Minibinder design against a Bacillaceae CYTH domain protein

The target was a CYTH domain-containing protein from Bacillaceae. The site lay mostly on its strands, with adjoining loops and a short stretch of helix, and mixed charged side chains with a few hydrophobic ones.

Target sequence: MHTEKEIEFKNLLTKDEFEQMLAHFQVDSDDFYTQTNYYFDTSSNYFKEKKMGFRLRVMANKNELTLKVPEKEHIMNETTYLLTDSEKEEILQNLHFPDIPIINQIKNEGTLTCIGSMQTNRANKTFENGMLFFDHSLYSQTEDFEVEYECDNVENGKKVFVNLLESLQIPIRSADKKIARLINYNHTLKG

Starting binder, 64 residues: VDTPESRSARRRVLRRAVDQIRDPKQTFTREELLALRRRVLENPDLFSPEEFEEMMRILREHLQ

Structure prediction before any mutation:
Amino acid sequence: MHTEKEIEFKNLLTKDEFEQMLAHFQVDSDDFYTQTNYYFDTSSNYFKEKKMGFRLRVMANKNELTLKVPEKEHIMNETTYLLTDSEKEEILQNLHFPDIPIINQIKNEGTLTCIGSMQTNRANKTFENGMLFFDHSLYSQTEDFEVEYECDNVENGKKVFVNLLESLQIPIRSADKKIARLINYNHTLKG
Amino acid sequence: VDTPESRSARRRVLRRAVDQIRDPKQTFTREELLALRRRVLENPDLFSPEEFEEMMRILREHLQ
């Protein structure tokens, strides 16, 4: 278990803008890896109502259970637990979570269930003392494209990120968290 | 200036960048590796001695 601060900026991209950015950074198809995110909430929407995130991220060789708690604009507290494959399967098959503090905290909030999943194909590049993430996400019956910039300073990180987008003639488009985009898309399917 | 939040985020970014060096699909120039090494050396208090030695070992192996 470890807790870290995440300082991050995000921008939604069109497919053409995504491809432009990959070309600019010389990212090819072999640089991508797949991660599957499973998002959980209570019947009372405990995490949604507090703007938190609770997810299991499954990758080829590791499983991460993460609680994201907002601290300030662009700053998240992330607490991550590395899980064995057995612990991951207990969550996915039986909703049996490990004995961690958040599970006790939500015991009176109703049943904890998987509210959605998303497959993300991701590539990373270091950039201006930070890290860019190029995300192609697939969920439900749709997809989207996103660039994320993780950095160590809010003011400088914003300047770097905005300058990058402007240099590539990409409009600034705020991006909701991936889980919010998934939930919002599923609502439109009912219309 | 250097807040606790910035220090925590810097630790996270540096750790991820060093871990990415081990990805055989990723290529780094010598200049990029030297810049990353400099940043790690400038921030030794962000890591345990064991973490710091591991990170420096990874950088050293790729700079040879």

The binder initially met the site mainly through its first helix, helped by the following loop and second helix. Each step made several swaps in the template, the best design so far, and was compared with it. All structures and outcomes here were computed, and none was measured.

Step 1. Ala9→Val/Gln20→Asp/Phe28→Leu/Arg39→Tyr was predicted to destabilize the complex greatly, and no reliable pose emerged. In the template, Arg39 on helix 2 formed a salt bridge with target Asp152 and hydrogen-bonded to the target's Asn129 backbone. Tyrosine could not supply that charge, though crowding by Val9 near target Ile7, or the shorter Asp20 missing target Asn124, may also have mattered.

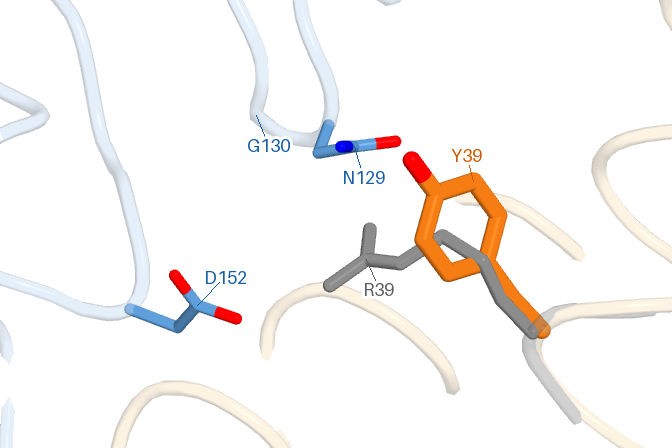
Arg39→Tyr, overlaid on the template pose, near target Asn129 and Asp152, with the old side chain gray, the new one orange and target residues blue. Here and below, any dashes link polar atoms that lie close in one sampled model; the description keeps to bonds found in a majority of the models.

Step 2. Arg10→Ser/His62→Tyr gave a much poorer predicted binder, with no dependable placement. Arg10 on helix 1 had also formed a salt bridge with target Asp152, which short, neutral serine could not replace. His62 on helix 3 had no steady target contact, making the lost arginine the likelier cause.

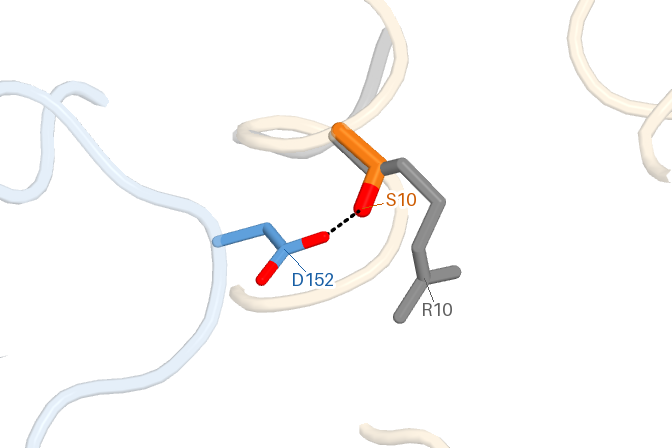
Arg10→Ser beside target Asp152.

Step 3. With Ser6→Met/Arg39→Glu, the modelled interaction got far weaker and the pose was uncertain. Methionine lacked the hydroxyl with which Ser6 could hydrogen-bond to the target's Asp152 backbone. Glu39 put a negative charge where arginine had paired with that same aspartate, probably turning attraction into repulsion.

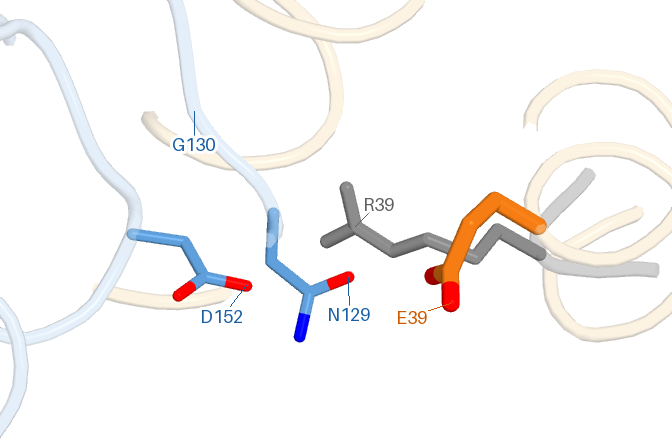
Arg39→Glu with target Asn129, Gly130 and Asp152.

Step 4. Glu5→Pro/Ala9→Gly/Ala17→Met/Gln20→Asn was predicted to destabilize the complex severely, leaving no trustworthy pose. The binder gave up Glu5's salt bridge to target Lys72 and the Ala9 methyl that rested against target Ile7. Proline and glycine may also have loosened helix 1, which carried all four swaps.

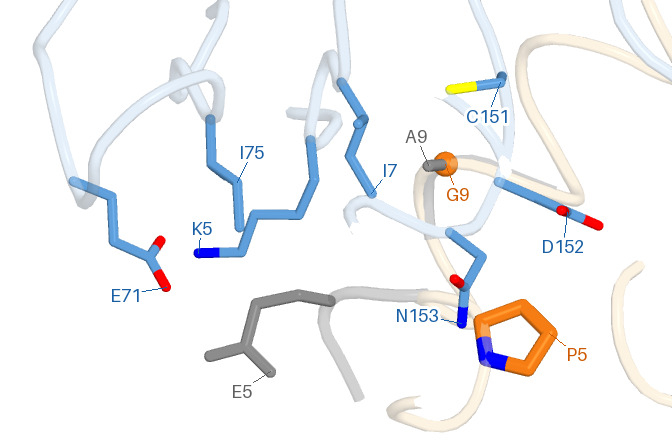
Glu5→Pro and Ala9→Gly, overlaid on the template pose, near target Lys5, Ile7 and Glu71.

Step 5. Arg12→Phe/Gln20→Met made a poorer predicted binder. Arg12 had formed salt bridges with target Glu4, Glu6, Glu78 and Glu150; phenylalanine still lay against most of this cluster but could not offset its charge, a plausible reason for the decline. Met20 lost the hydrogen bond to the target's Asn124 backbone while touching both that residue and target Met131.

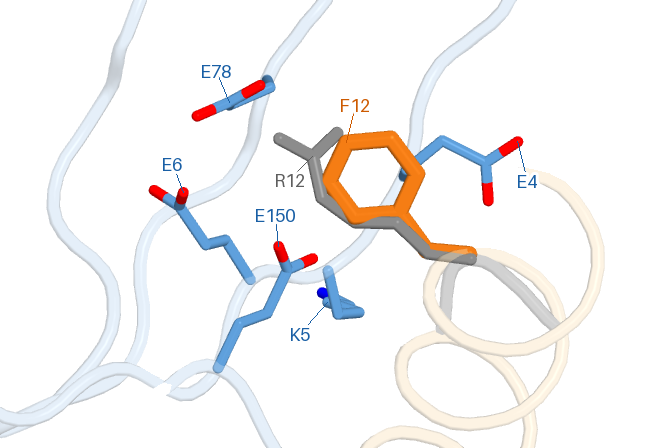
Arg12→Phe among target Glu4, Glu6, Glu78 and Glu150.

Step 6. The modelled interaction got weaker with Glu5→Asn/Arg10→Glu/Arg12→Lys/Gln26→Asn. The binder adopted a different pose, in which none of the four new residues held a steady target contact. Reversing the charge that had faced target Asp152 may have driven the move, so this said little about lysine at position 12 alone.

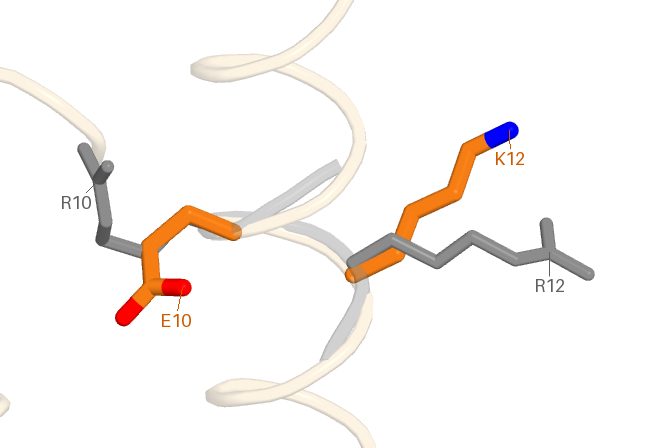
Arg12→Lys and Arg10→Glu, with the old binder overlaid on the new pose and no target residue near enough to draw.

Step 7. Glu5→Arg/Lys25→Arg was predicted to destabilize the complex heavily, and no pose could be trusted. Glu5 had sat near target Glu71 but paired with target Lys72 and touched target Lys5, so arginine may have traded one repulsion for two. The loop swap kept its charge, though it could have disturbed Lys25's contacts with target Asp30 and the Phe32 backbone.

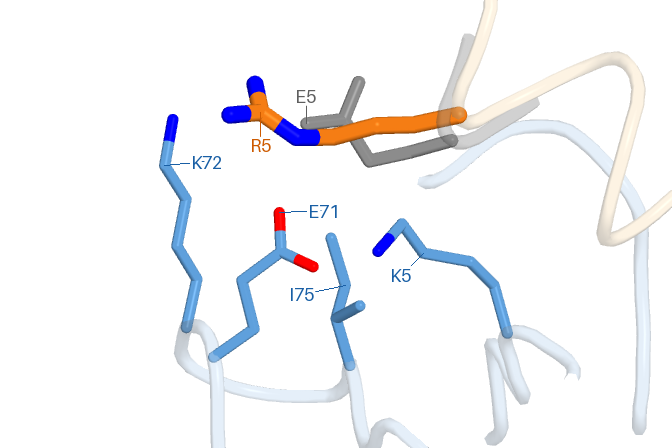
Glu5→Arg near target Lys5, Glu71 and Lys72.

Step 8. Ser6→Glu/Thr27→His gave a better predicted binder and became the template. Where serine had hydrogen-bonded to the target's Asp152 backbone, the longer glutamate lay against target Asp152 and Asn153 and hydrogen-bonded to the latter. In the loop, Thr27 had made no steady contact, whereas His27 grazed target Asp28, Asp31 and Lys125. Either could have contributed.

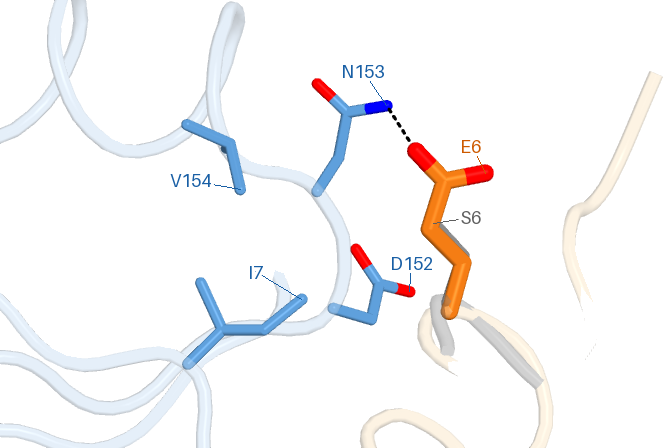
Ser6→Glu beside target Asp152 and Asn153.

Step 9. Glu6→Asp/Arg16→Tyr weakened the modelled interaction. Asp6 kept the contacts of Glu6. Tyr16 hydrogen-bonded to target Tyr33 and lay against target Asn124, Met131 and Phe133, but gave up arginine's salt bridge with target Glu150. Binder Gln20 also lost its backbone hydrogen bond to target Asn124. The new aromatic packing apparently did not repay these losses.

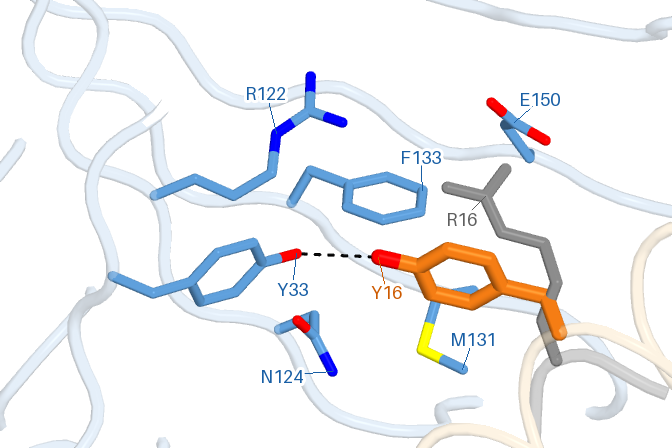
Arg16→Tyr with target Tyr33, Met131, Phe133 and Glu150.

Step 10. A far poorer predicted binder came from Glu6→Lys/Arg16→His/Ala17→Leu/Phe28→Ile. Lys6 only brushed target Asp152 and Asn153, and His16 offered target Glu150 a hydrogen bond in place of a salt bridge. Leu17 settled against target Thr126, while Ile28 lost touch with it. Despite some new contacts elsewhere, weaker polar anchoring at positions 6 and 16 probably dominated.

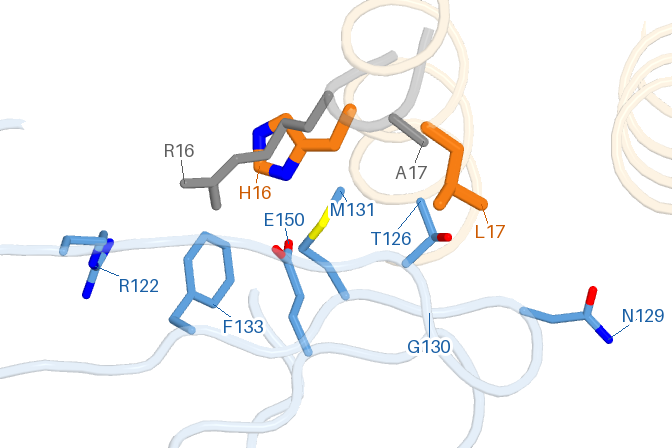
Arg16→His and Ala17→Leu near target Thr126, Met131 and Glu150.

Step 11. Glu5→Tyr/Glu6→Val/Ser8→Asn/Gln20→His was predicted to destabilize the complex sharply, with no credible pose. All four original residues had made polar links to the target: Glu5 to Lys72, Glu6 to Asn153, and Ser8 and Gln20 to the backbone of Lys5 and Asn124. Their separate contributions could not be distinguished.

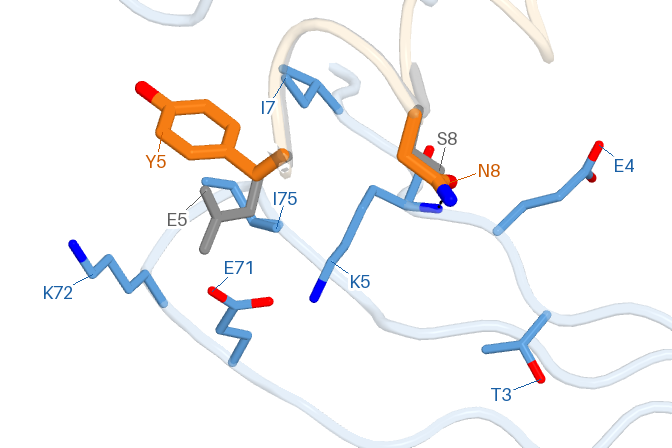
Glu5→Tyr and Ser8→Asn near target Lys5, Glu71 and Lys72.

Step 12. Under Ala9→Tyr/His27→Ala, the modelled interaction became much weaker and the binder found no reliable position. Ala9 had fitted against target Ile7, where a tyrosine ring probably had too little room. Alanine at 27 also removed the histidine's light contacts with the target.

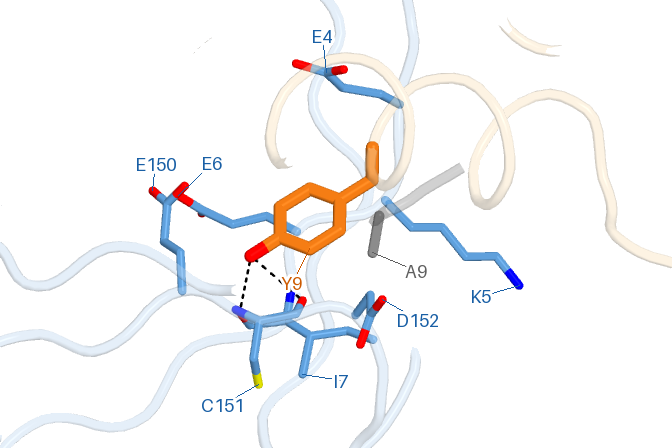
Ala9→Tyr near target Ile7, Cys151 and Asp152.

Step 13. Glu6→Lys/Gln26→Tyr produced a much poorer predicted binder without a settled pose. Lysine might seem a natural partner for target Asp152, but it could not accept a hydrogen bond from target Asn153 as glutamate could, and it had made little contact in step 10. Gln26 had only skimmed target Asp31 and Asn124, though tyrosine's bulk there may have added to the cost.

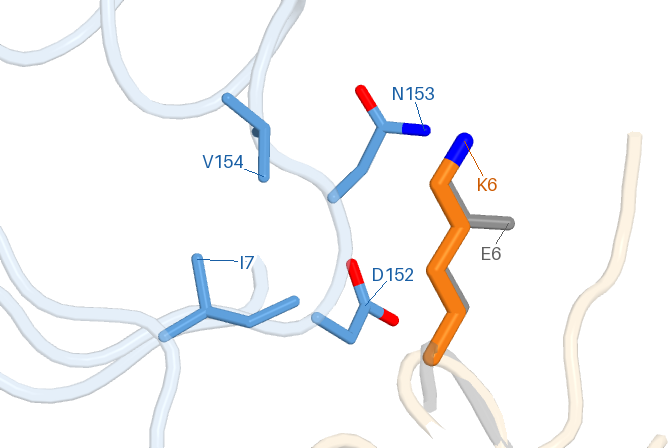
Glu6→Lys, overlaid on the template pose, beside target Asp152 and Asn153.

Step 14. Gln20→Met/Phe28→Met was predicted to stabilize the complex, and both swaps were carried forward. Met20 stayed against target Asn124 without glutamine's backbone hydrogen bond, and Met28 brushed target Thr126 as phenylalanine had. These contacts did not explain the gain. Met20's presence here did suggest that Arg12→Phe had been the costly swap in step 5.

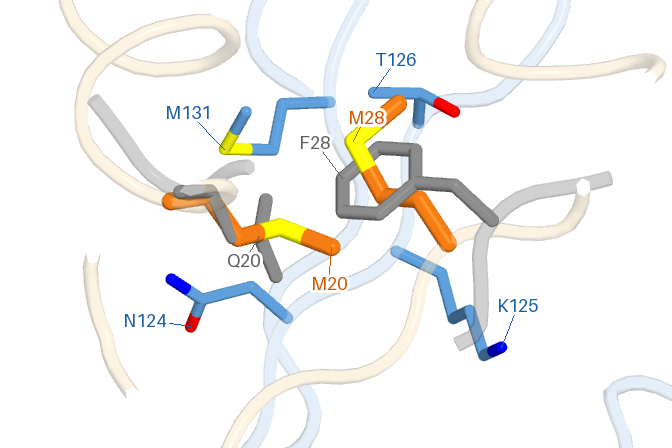
Gln20→Met and Phe28→Met near target Asn124, Thr126 and Met131.

Step 15. The modelled interaction got stronger with Arg16→Lys/Asp23→Asn/Leu33→Ala/Leu36→Val, which became the template. Lys16 kept the salt bridge to target Glu150 and the contact with target Phe133, without arginine's close approach to the like-charged target Arg122. Asn23 and Ala33 stayed clear of the target, and Val36 just reached target Thr126. Binder Gln26 gained contact with target Tyr33 and binder Glu32 paired with target Lys125, while binder Lys25 lost its backbone hydrogen bond. Relieved repulsion and a resettled loop and second helix may both have helped.

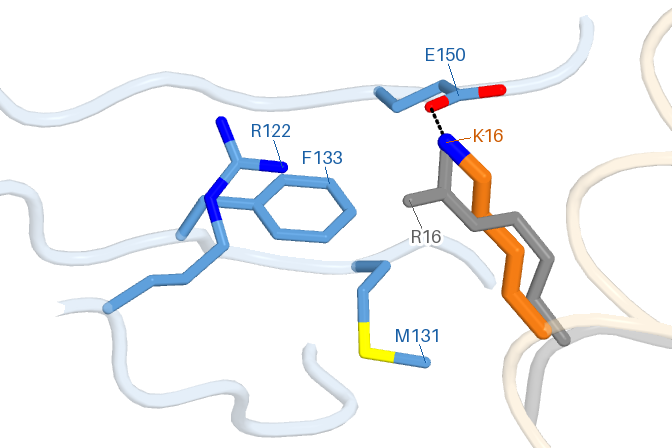
Arg16→Lys with target Arg122, Phe133 and Glu150.

Step 16. Ser8→Trp/Val13→Lys/Lys25→His/Arg39→Leu was predicted to destabilize the complex greatly, and no convincing pose remained. Tryptophan replaced a small serine bonded to the target's Lys5 backbone, and lysine replaced a valine nestled against target Gly130, Glu150 and Cys151; both may have been too large. Leu39 also removed a salt bridge to target Asp152.

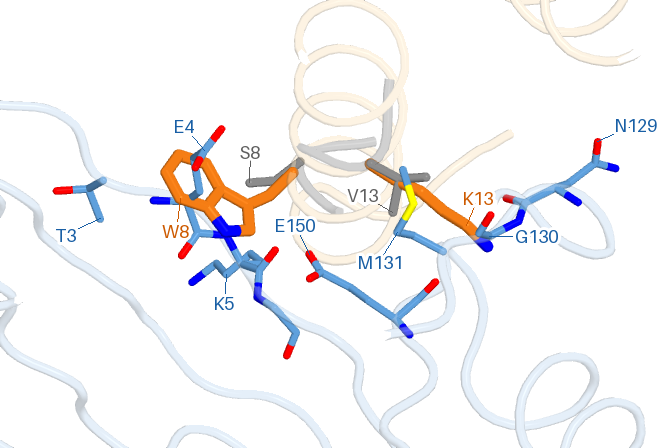
Val13→Lys and Ser8→Trp, overlaid on the template pose, near target Lys5, Gly130 and Glu150.

The best design was that of step 15, a far better predicted binder than the start, with a confidently modelled interface. It carried Ser6→Glu/Arg16→Lys/Gln20→Met/Asp23→Asn/Thr27→His/Phe28→Met/Leu33→Ala/Leu36→Val.

Final binder: VDTPEERSARRRVLRKAVDMIRNPKQHMTREEALAVRRRVLENPDLFSPEEFEEMMRILREHLQ

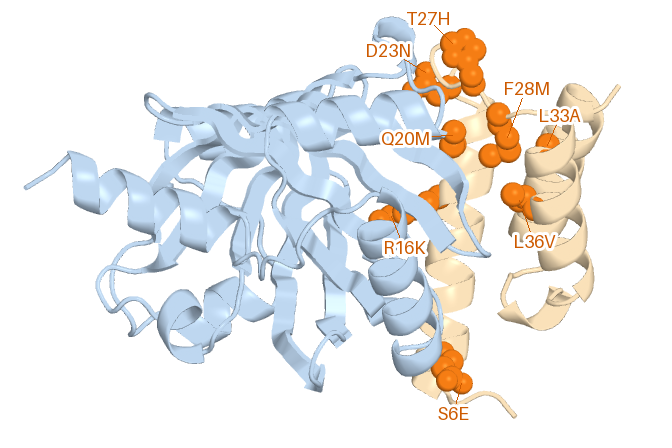
The final complex, with the target pale blue, the binder pale orange and side chains differing from the start as orange spheres.

The predictions favored positive side chains facing the target's acids: binder Arg12 in the glutamate cluster, Arg10 and Arg39 at target Asp152, and Lys16 at target Glu150. Between them, small residues suited the close fit of helix 1, namely Ser8, Ala9 and Val13. Binder Glu6 reached target Asn153, and Met20 lay against target Asn124 and Met131. At the edge, binder His27 hydrogen-bonded to target Asp31, Gln26 touched target Tyr33, and Glu32 paired with target Lys125.

The predictions disfavored designs that neutralized or reversed those positive charges, enlarged positions 8, 9 or 13, replaced Glu5, or put lysine at position 6. Since every swap was tried alongside others, these preferences remained inferences from combined changes.